Client: What is the most distinctive residue at this site?

Consultant: An isoleucine on a target loop, a greasy side chain directly after two charged aspartates. The target is a WG repeat-containing protein from Paenimyroides viscosum.

Client: Here is the target sequence: MILLFSVLMFYSCVCNNEEVGIQMVDIDNKEYLKNTSEKVTFIDQDGNTFIADFEAVNYYTQKDDIGPESCEYITYEYGKRKFIISKYQGEFNIDYSNFYLSIHNYVASNYLFLKESTIGKIDVLTEDTEVAGFSFNNVIVFENRDKKDIWDIEKMIYSKENGVEFILFRNGNWYKRN

And here is the starting design, a helical minibinder: SAEIERRRREFYLKAKRIFGYLRENGLDYSELIEEYKEEGEKVFADGDDDTGVKEDFIELIEELEKERN

This is the structural model for those sequences.
């Protein structure tokens, strides 16, 4: 028993997958994605109102191998929060270094990013800004870096306390949290 | 396509996590940079990059090569 077990342990050391690091989402950054489902009223530039649906955030772990032929990996945490806002569906994504979203309709997909490609504490990215005559304080701004069609989303204003505050489209239309 | 955009983003995000780990722990990543550059050529070979992810990946590689000294 003991000798056989020792021999099996020896063989299993040849090329075992080994966790060499763990990357968890910063606890302070988790405050940016609520762990509750929400229904939120929005109003558009024409005064039409609608209800947006936000799911509770879900956190997962995944493994990244260090290289293509490596037996070593890191484990990382990531969070996803799905939503429906009018005709758009999408999800927020957060991990150790990133906070971004995808948002799409039947035709086009948009990815929106913060101004820093790698984040530390999201709070350091907060700013005061004015968009379409509305003032927003202590918010972060997601921007559409590449897509330039007038129907595409230009940017999204986002607060820790409320989440999505404002969505600006490149044609000047907007959705605002009511 | 949306699948190509997703694959490219996942590749870039993985690179950030791996090199972030190596940099944070002072580990040698000289050989691995070349492996990721080679894989990046395949990942970004198909079509235009509408999301800016290729530029983000190139910037990451350049930053890593600058620090490799």
């Amino acid at each position: 028993m003991i000798l056989l077990f020792s021999v099996l342990m020896f063989y299993s050391c040849v090329c075992n997958n080994e966790e060499v690091g763990i990357q968890m989402v910063d606890i302070d950054n988790k405050e940016y994605l609520k762990n509750t489902s929400e229904k939120v009223t929005f109003i558009d530039q024409d005064g039409n109102t609608f209800i947006a649906d936000f799911e509770a955030v879900n956190y997962y772990t995944q493994k990244d191998d260090i290289g293509p032929e490596s037996c070593e990996y890191i484990t990382y945490e990531y969070g996803k929060r799905k939503f429906i806002i009018s005709k758009y569906q999408g999800e927020f994504n957060i991990d150790y270094s990133n906070f971004y979203l995808s948002i799409h309709n039947y035709v086009a997909s948009n990815y929106l990013f913060l101004k820093e490609s790698t984040i530390g504490k999201i709070d350091v990215l907060t700013e005061d800004t004015e968009v379409a005559g509305f003032s927003f304080n202590n918010v972060i701004v997601f921007e559409n870096r590449d897509k330039k069609d007038i129907w595409d989303i230009e940017k999204m204003i986002y607060s820790k306390e409320n989440g999505v505050e404002f969505i600006l489209f490149r044609n000047g239309n907007w959705y605002k949290r009511n | 396509s949306a699948e190509i955009e997703r694959r490219r983003r996942e590749f870039y995000l993985k690179a950030k996590r791996i090199f972030g780990y190596l940099r944070e722990n002072g580990l040698d990543y000289s050989e691995l940079i070349e492996e990721y550059k080679e894989e990046g050529e395949k990942v970004f070979a198909d079509g235009d990059d509408d999301t800016g992810v290729k530029e983000d990946f190139i910037e990451l590689i350049e930053e890593l090569e600058k620090e490799r000294n």

Consultant: All structures and binding changes here are computed, and no measurement has confirmed them. Each mutant is built on the best design so far and compared with it.

Client: What does L13T do in the binder's first helix?

Consultant: It is predicted to boost binding and is carried forward. Like the leucine, threonine rests against the target's Asn98 and Tyr100, but its backbone also hydrogen-bonds to Asn98. The smaller side chain may let the helix settle closer.

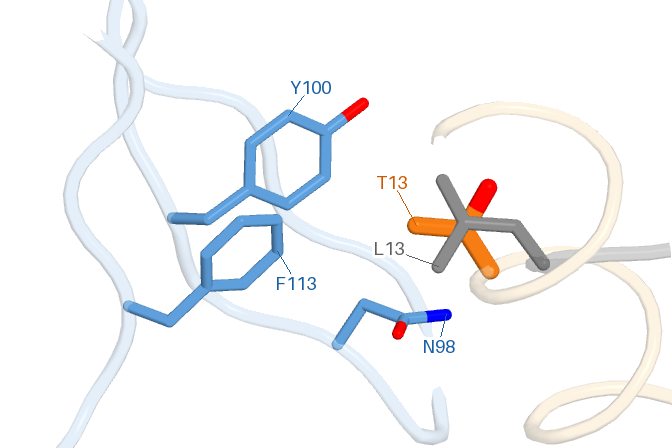
L13T with target Asn98, Tyr100 and Phe113, showing the old side chain in gray, the new in orange and target residues in blue. The close-ups each come from a single predicted structure, whose polar contacts are dashed; some don't hold up in repeat predictions, and the text doesn't count them.

Client: And Y36W, in the second helix?

Consultant: This is predicted to destabilize the complex, so tyrosine stays. Both rings hydrogen-bond to the backbone of target Ile66 and lie against Gly67 and Pro68. Elsewhere, binder Arg9 loses its hydrogen bond to target Tyr111, but the local contacts don't explain the decline.

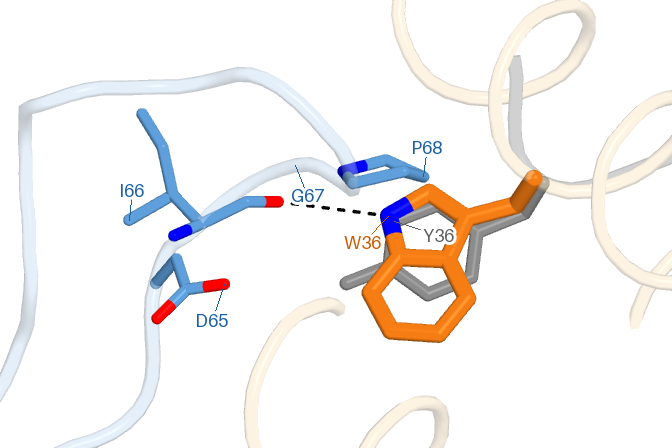
Y36W beside target Ile66, Gly67 and Pro68.

Client: How about V53P, in the third helix?

Consultant: Proline is predicted to stabilize the complex, and it is kept. Valine has no lasting target contact, while proline grazes Asp146. Binder Glu59 gains a salt bridge to target Arg145, though binder Arg9 leaves target Tyr100. Proline's rigidity may steady the start of this helix.

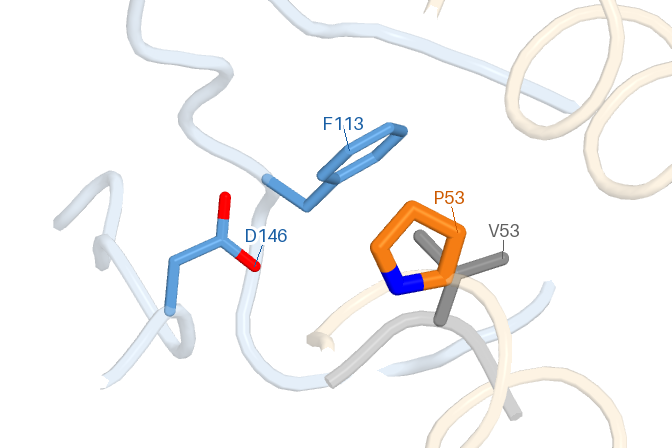
V53P with target Phe113 and Asp146.

Client: What about E55K, in the same helix?

Consultant: It is predicted to diminish binding sharply and is dropped. Neither side chain holds a target contact, though binder Tyr21 slips off target Ile66. The charge reversal might be unwelcome near target Arg145, but the contacts leave the cause open.

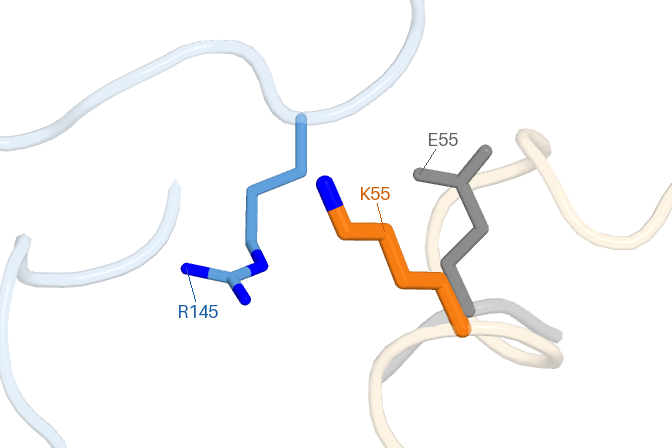
E55K with target Arg145.

Client: What does N25F bring to the first helix?

Consultant: The mutation is predicted to destabilize the complex greatly, so it is discarded. Asparagine brushes target Gln23, whereas phenylalanine finds no stable partner. Other contacts shuffle: binder Glu24 gains a hydrogen bond to target Tyr96, but binder Arg17 loses that residue and binder Ile18 loses target Asp64. The bulky ring may disturb how the helix sits.

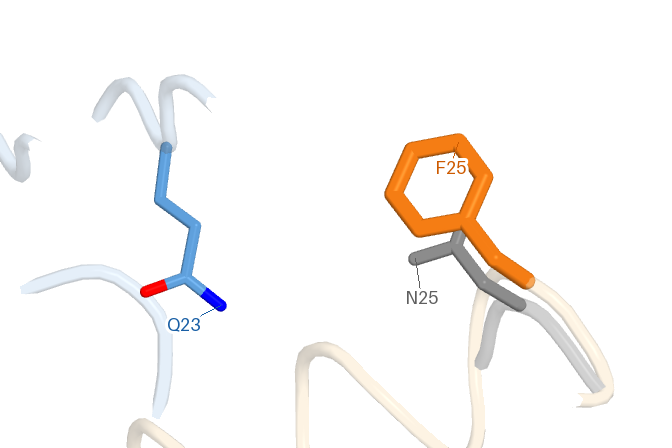
N25F with target Gln23.

Client: And I18V, also in that helix?

Consultant: Valine is predicted to diminish binding substantially, and isoleucine remains. Isoleucine spans the target's Asp64, Ile66 and Ile74, while valine reaches only Ile66. Removing one carbon probably leaves this largely hydrophobic patch underfilled.

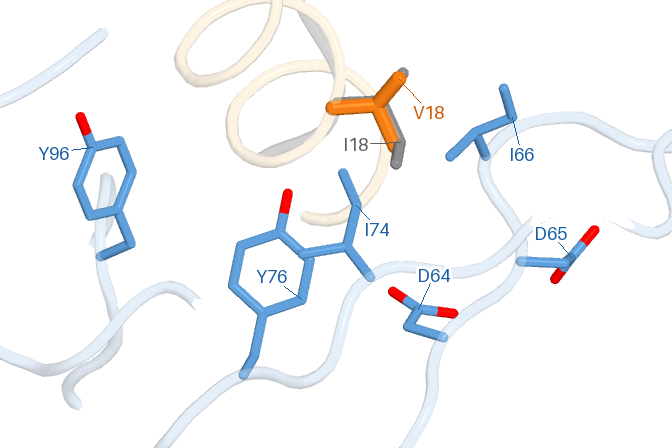
I18V among target Asp64, Ile66 and Ile74.

Client: What happens next door with R17K?

Consultant: It is predicted to destabilize the complex severely and is rejected. Arginine forms salt bridges with target Asp64 and Asp95, hydrogen-bonds to Tyr76, and meets Tyr96 through both packing and a backbone hydrogen bond. The lysine mutant has no reliable modelled placement. Charge alone apparently cannot replace arginine's broad, flat tip, which donates several hydrogen bonds at once.

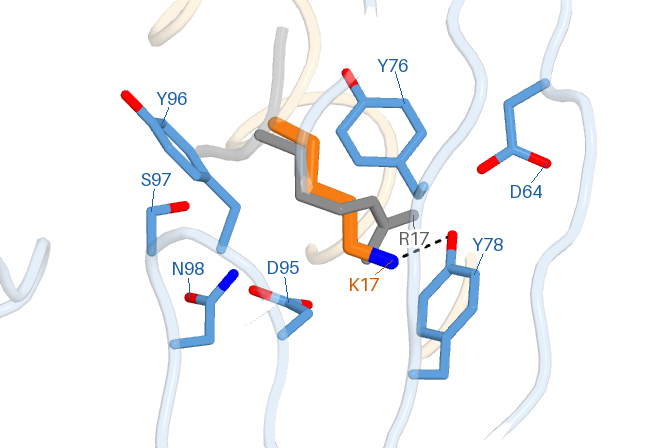
R17K with target Asp64, Tyr76, Asp95 and Tyr96.

Client: Back in the second helix, how does Y36N fare?

Consultant: Asparagine is predicted to diminish binding drastically, so it is set aside. How this mutant docks is uncertain. The short side chain probably cannot both reach the backbone of target Ile66 and cover Gly67 and Pro68. Given the tryptophan result too, tyrosine seems the best-shaped of the three.

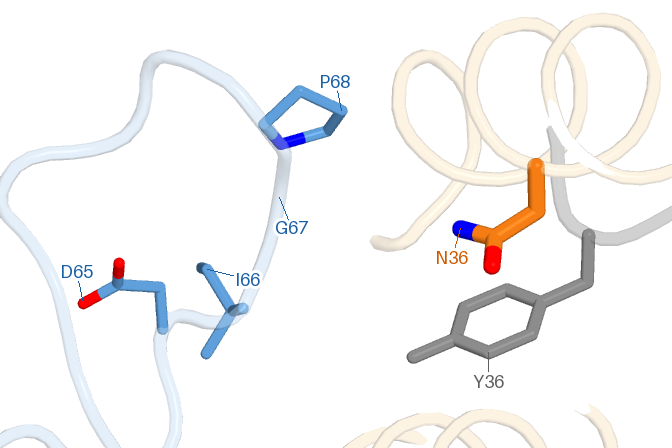
Y36N beside target Ile66, Gly67 and Pro68.

Client: And L32R, one turn earlier?

Consultant: Predicted binding is essentially unchanged, and leucine stays. Both side chains lean on target Ile66, with arginine's hydrocarbon stem presumably standing in for leucine. Binder Lys16 picks up target Ser97, to no clear benefit.

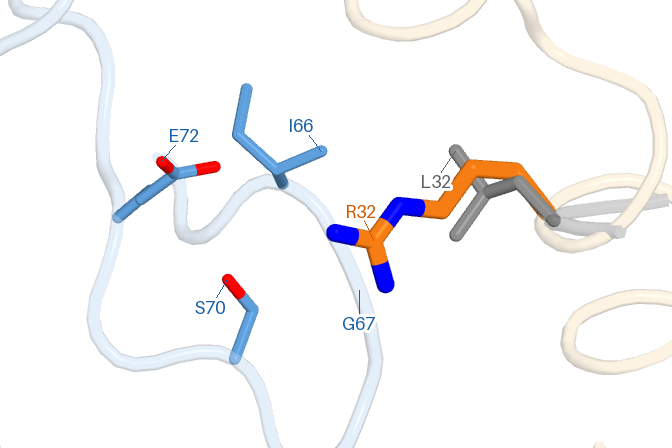
L32R with target Ile66, Gly67 and Glu72.

Client: What does R17M do?

Consultant: It is predicted to destabilize the complex heavily and goes no further. No dependable binding arrangement emerges. Methionine is long and flexible but uncharged, so it cannot reproduce arginine's salt bridges to target Asp64 and Asp95.

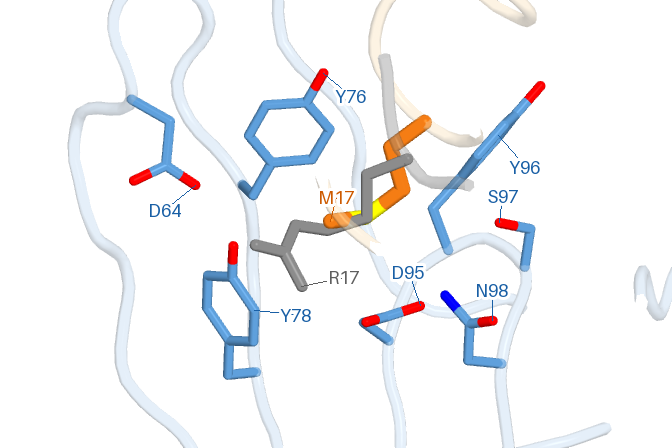
R17M with target Asp64, Tyr76 and Asp95.

Client: How about L32Y?

Consultant: This mutant is predicted to diminish binding steeply and is dropped. Tyrosine keeps target Ile66 and adds Gly67, yet binder Arg17 and Tyr21 both lose target Tyr96. Since flexible arginine is tolerated here, the rigid ring may be nudging the binder out of position.

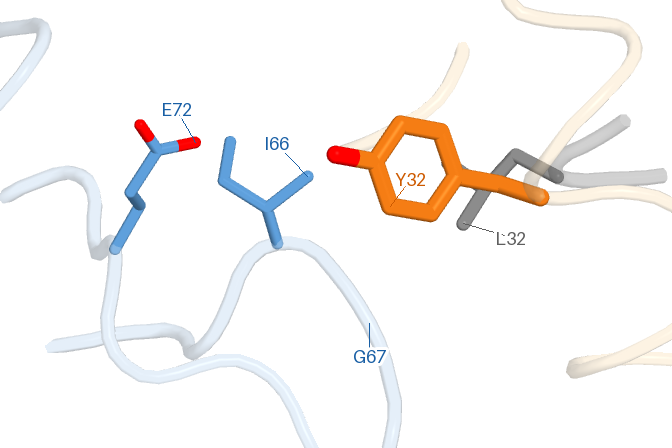
L32Y with target Ile66, Gly67 and Glu72.

Client: What about Y21H, in the first helix?

Consultant: Histidine is predicted to destabilize the complex markedly, so tyrosine is retained. Tyrosine hydrogen-bonds to the backbone of target Val20 and touches Gly21, Gln23, Ile66, Ile74 and Tyr96. Histidine keeps only Ile74, probably because its smaller, more polar ring cannot span this surface.

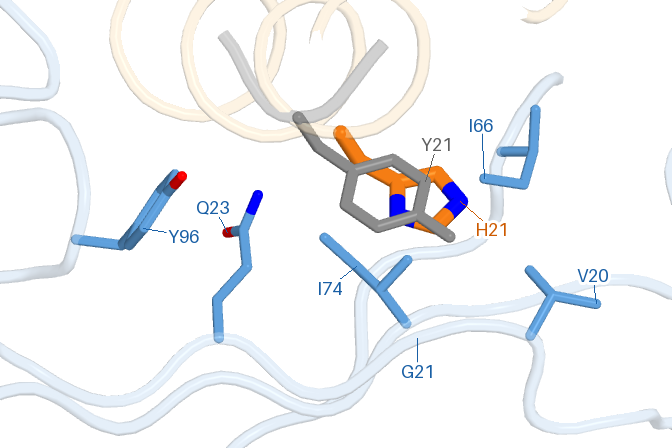
Y21H among target Val20, Gln23, Ile66, Ile74 and Tyr96.

Client: And K16E, along that helix?

Consultant: It is predicted to diminish binding severely and is not kept. Lysine lies against target Asn98 while its backbone hydrogen-bonds to Ser97. With glutamate, the binder's position is unresolved. A negative charge may be repelled by nearby target Glu116.

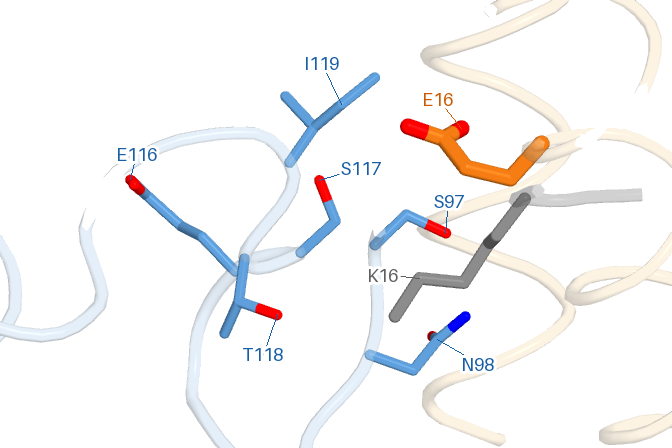
K16E with target Ser97, Asn98 and Glu116.

Client: What does K16Q do there?

Consultant: Glutamine is also predicted to destabilize the complex greatly, and lysine stays. It trades lysine's contacts for a hydrogen bond to the backbone of target Ser117. Binder Tyr12 loses target Phe113, and the salt bridge from binder Glu59 to target Arg145 disappears. Repulsion cannot explain a neutral replacement, so lysine's positive charge or long stem probably matters in itself.

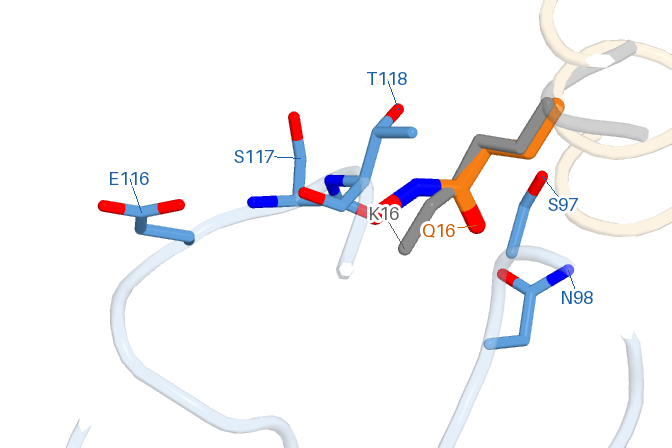
K16Q with target Ser97, Asn98 and Ser117.

Client: How does E35D fare in the second helix?

Consultant: It leaves predicted binding about level and is not adopted. Glutamate skims target Gly67 and Pro68, and aspartate only Pro68. Binder Arg9 gains contact with target Tyr100, including a hydrogen bond. Shortening this peripheral acid seems to matter little.

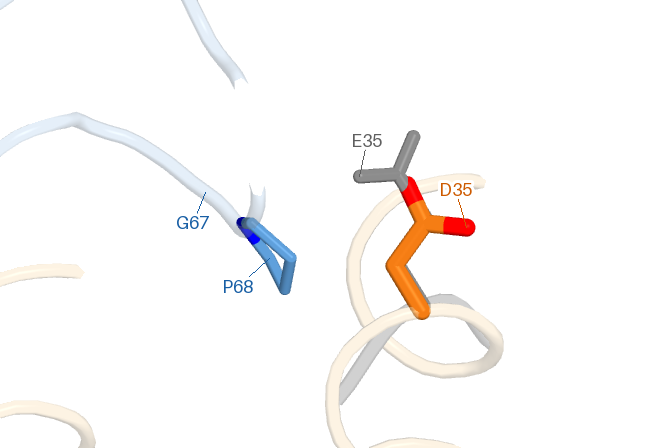
E35D beside target Gly67 and Pro68.

Client: What about R17L?

Consultant: Leucine is predicted to diminish binding sharply and is discarded. The model cannot place this mutant with confidence. Leucine offers nothing polar to target Asp64, Asp95 or Tyr76. Together with lysine and methionine, this suggests the position needs arginine's charge and shape combined.

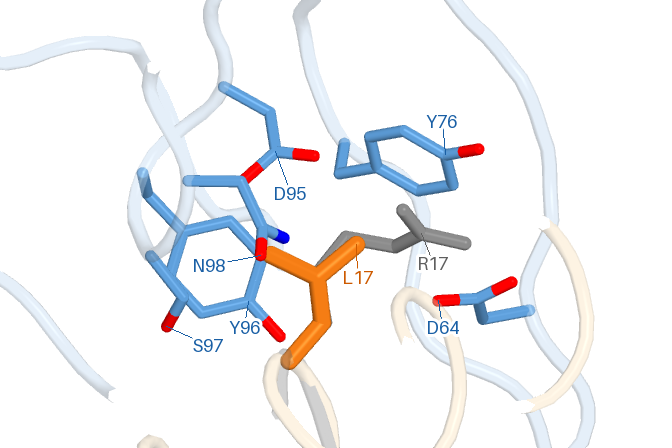
R17L laid onto the earlier design's pose, with target Asp64, Tyr76 and Asp95.

Client: And E5L, near the start of the first helix?

Consultant: It is predicted to boost binding and is carried forward. Glutamate has no persistent target contact, but leucine nestles against Tyr111 and Asp146, and binder Pro53 now sits firmly against target Asp146. The gain plausibly comes from covering an aromatic surface and removing a negative charge near that aspartate.

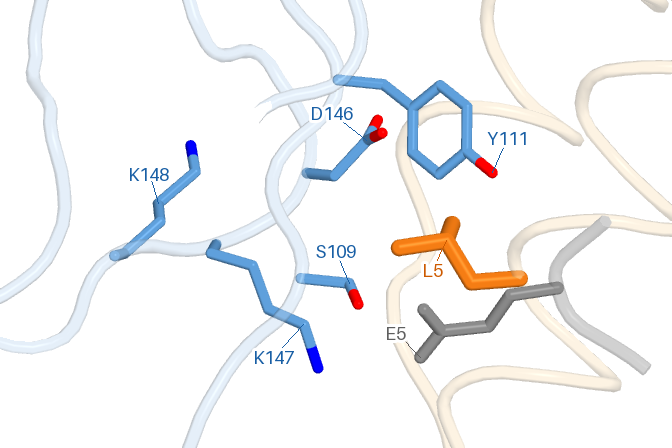
E5L with target Tyr111, Asp146 and Lys147.

Client: Which design is best overall?

Consultant: The one combining L13T, V53P and E5L. It is predicted to bind far better than the start, with a confidently modelled interface.

Its sequence is: SAEILRRRREFYTKAKRIFGYLRENGLDYSELIEEYKEEGEKVFADGDDDTGPKEDFIELIEELEKERN

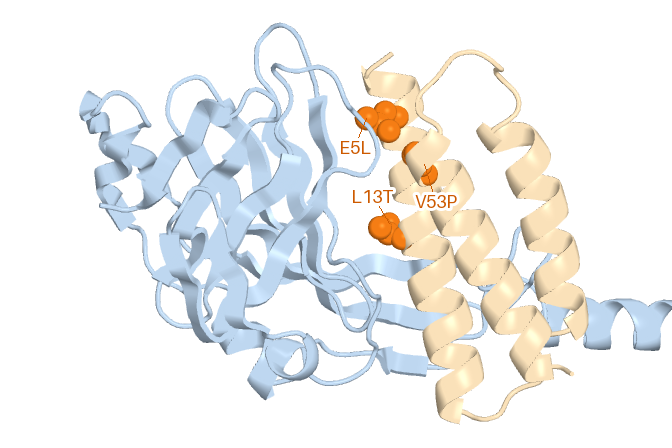
The final complex, with the target pale blue, the binder pale orange and side chains that differ from the start as orange spheres.

Client: So what does this target want from a binder?

Consultant: The predictions favor a first helix that carries the interface. Binder Arg17 bridges target Asp64 and Asp95, binder Ile18 and Tyr21 cover target Ile66 and Ile74, and binder Lys16 and the small Thr13 meet target Asn98. From the second helix, binder Tyr36 holds the target's Ile66 loop, supported by a flexible, nonaromatic side chain at position 32. Toward target Asp146, the predictions favor hydrophobic Leu5 and rigid Pro53 on the binder.

They argue against replacing binder Arg17, Lys16 or Tyr36, shrinking Ile18 or Tyr21, putting aromatic rings at positions 25 or 32, and reversing the charge of Glu55.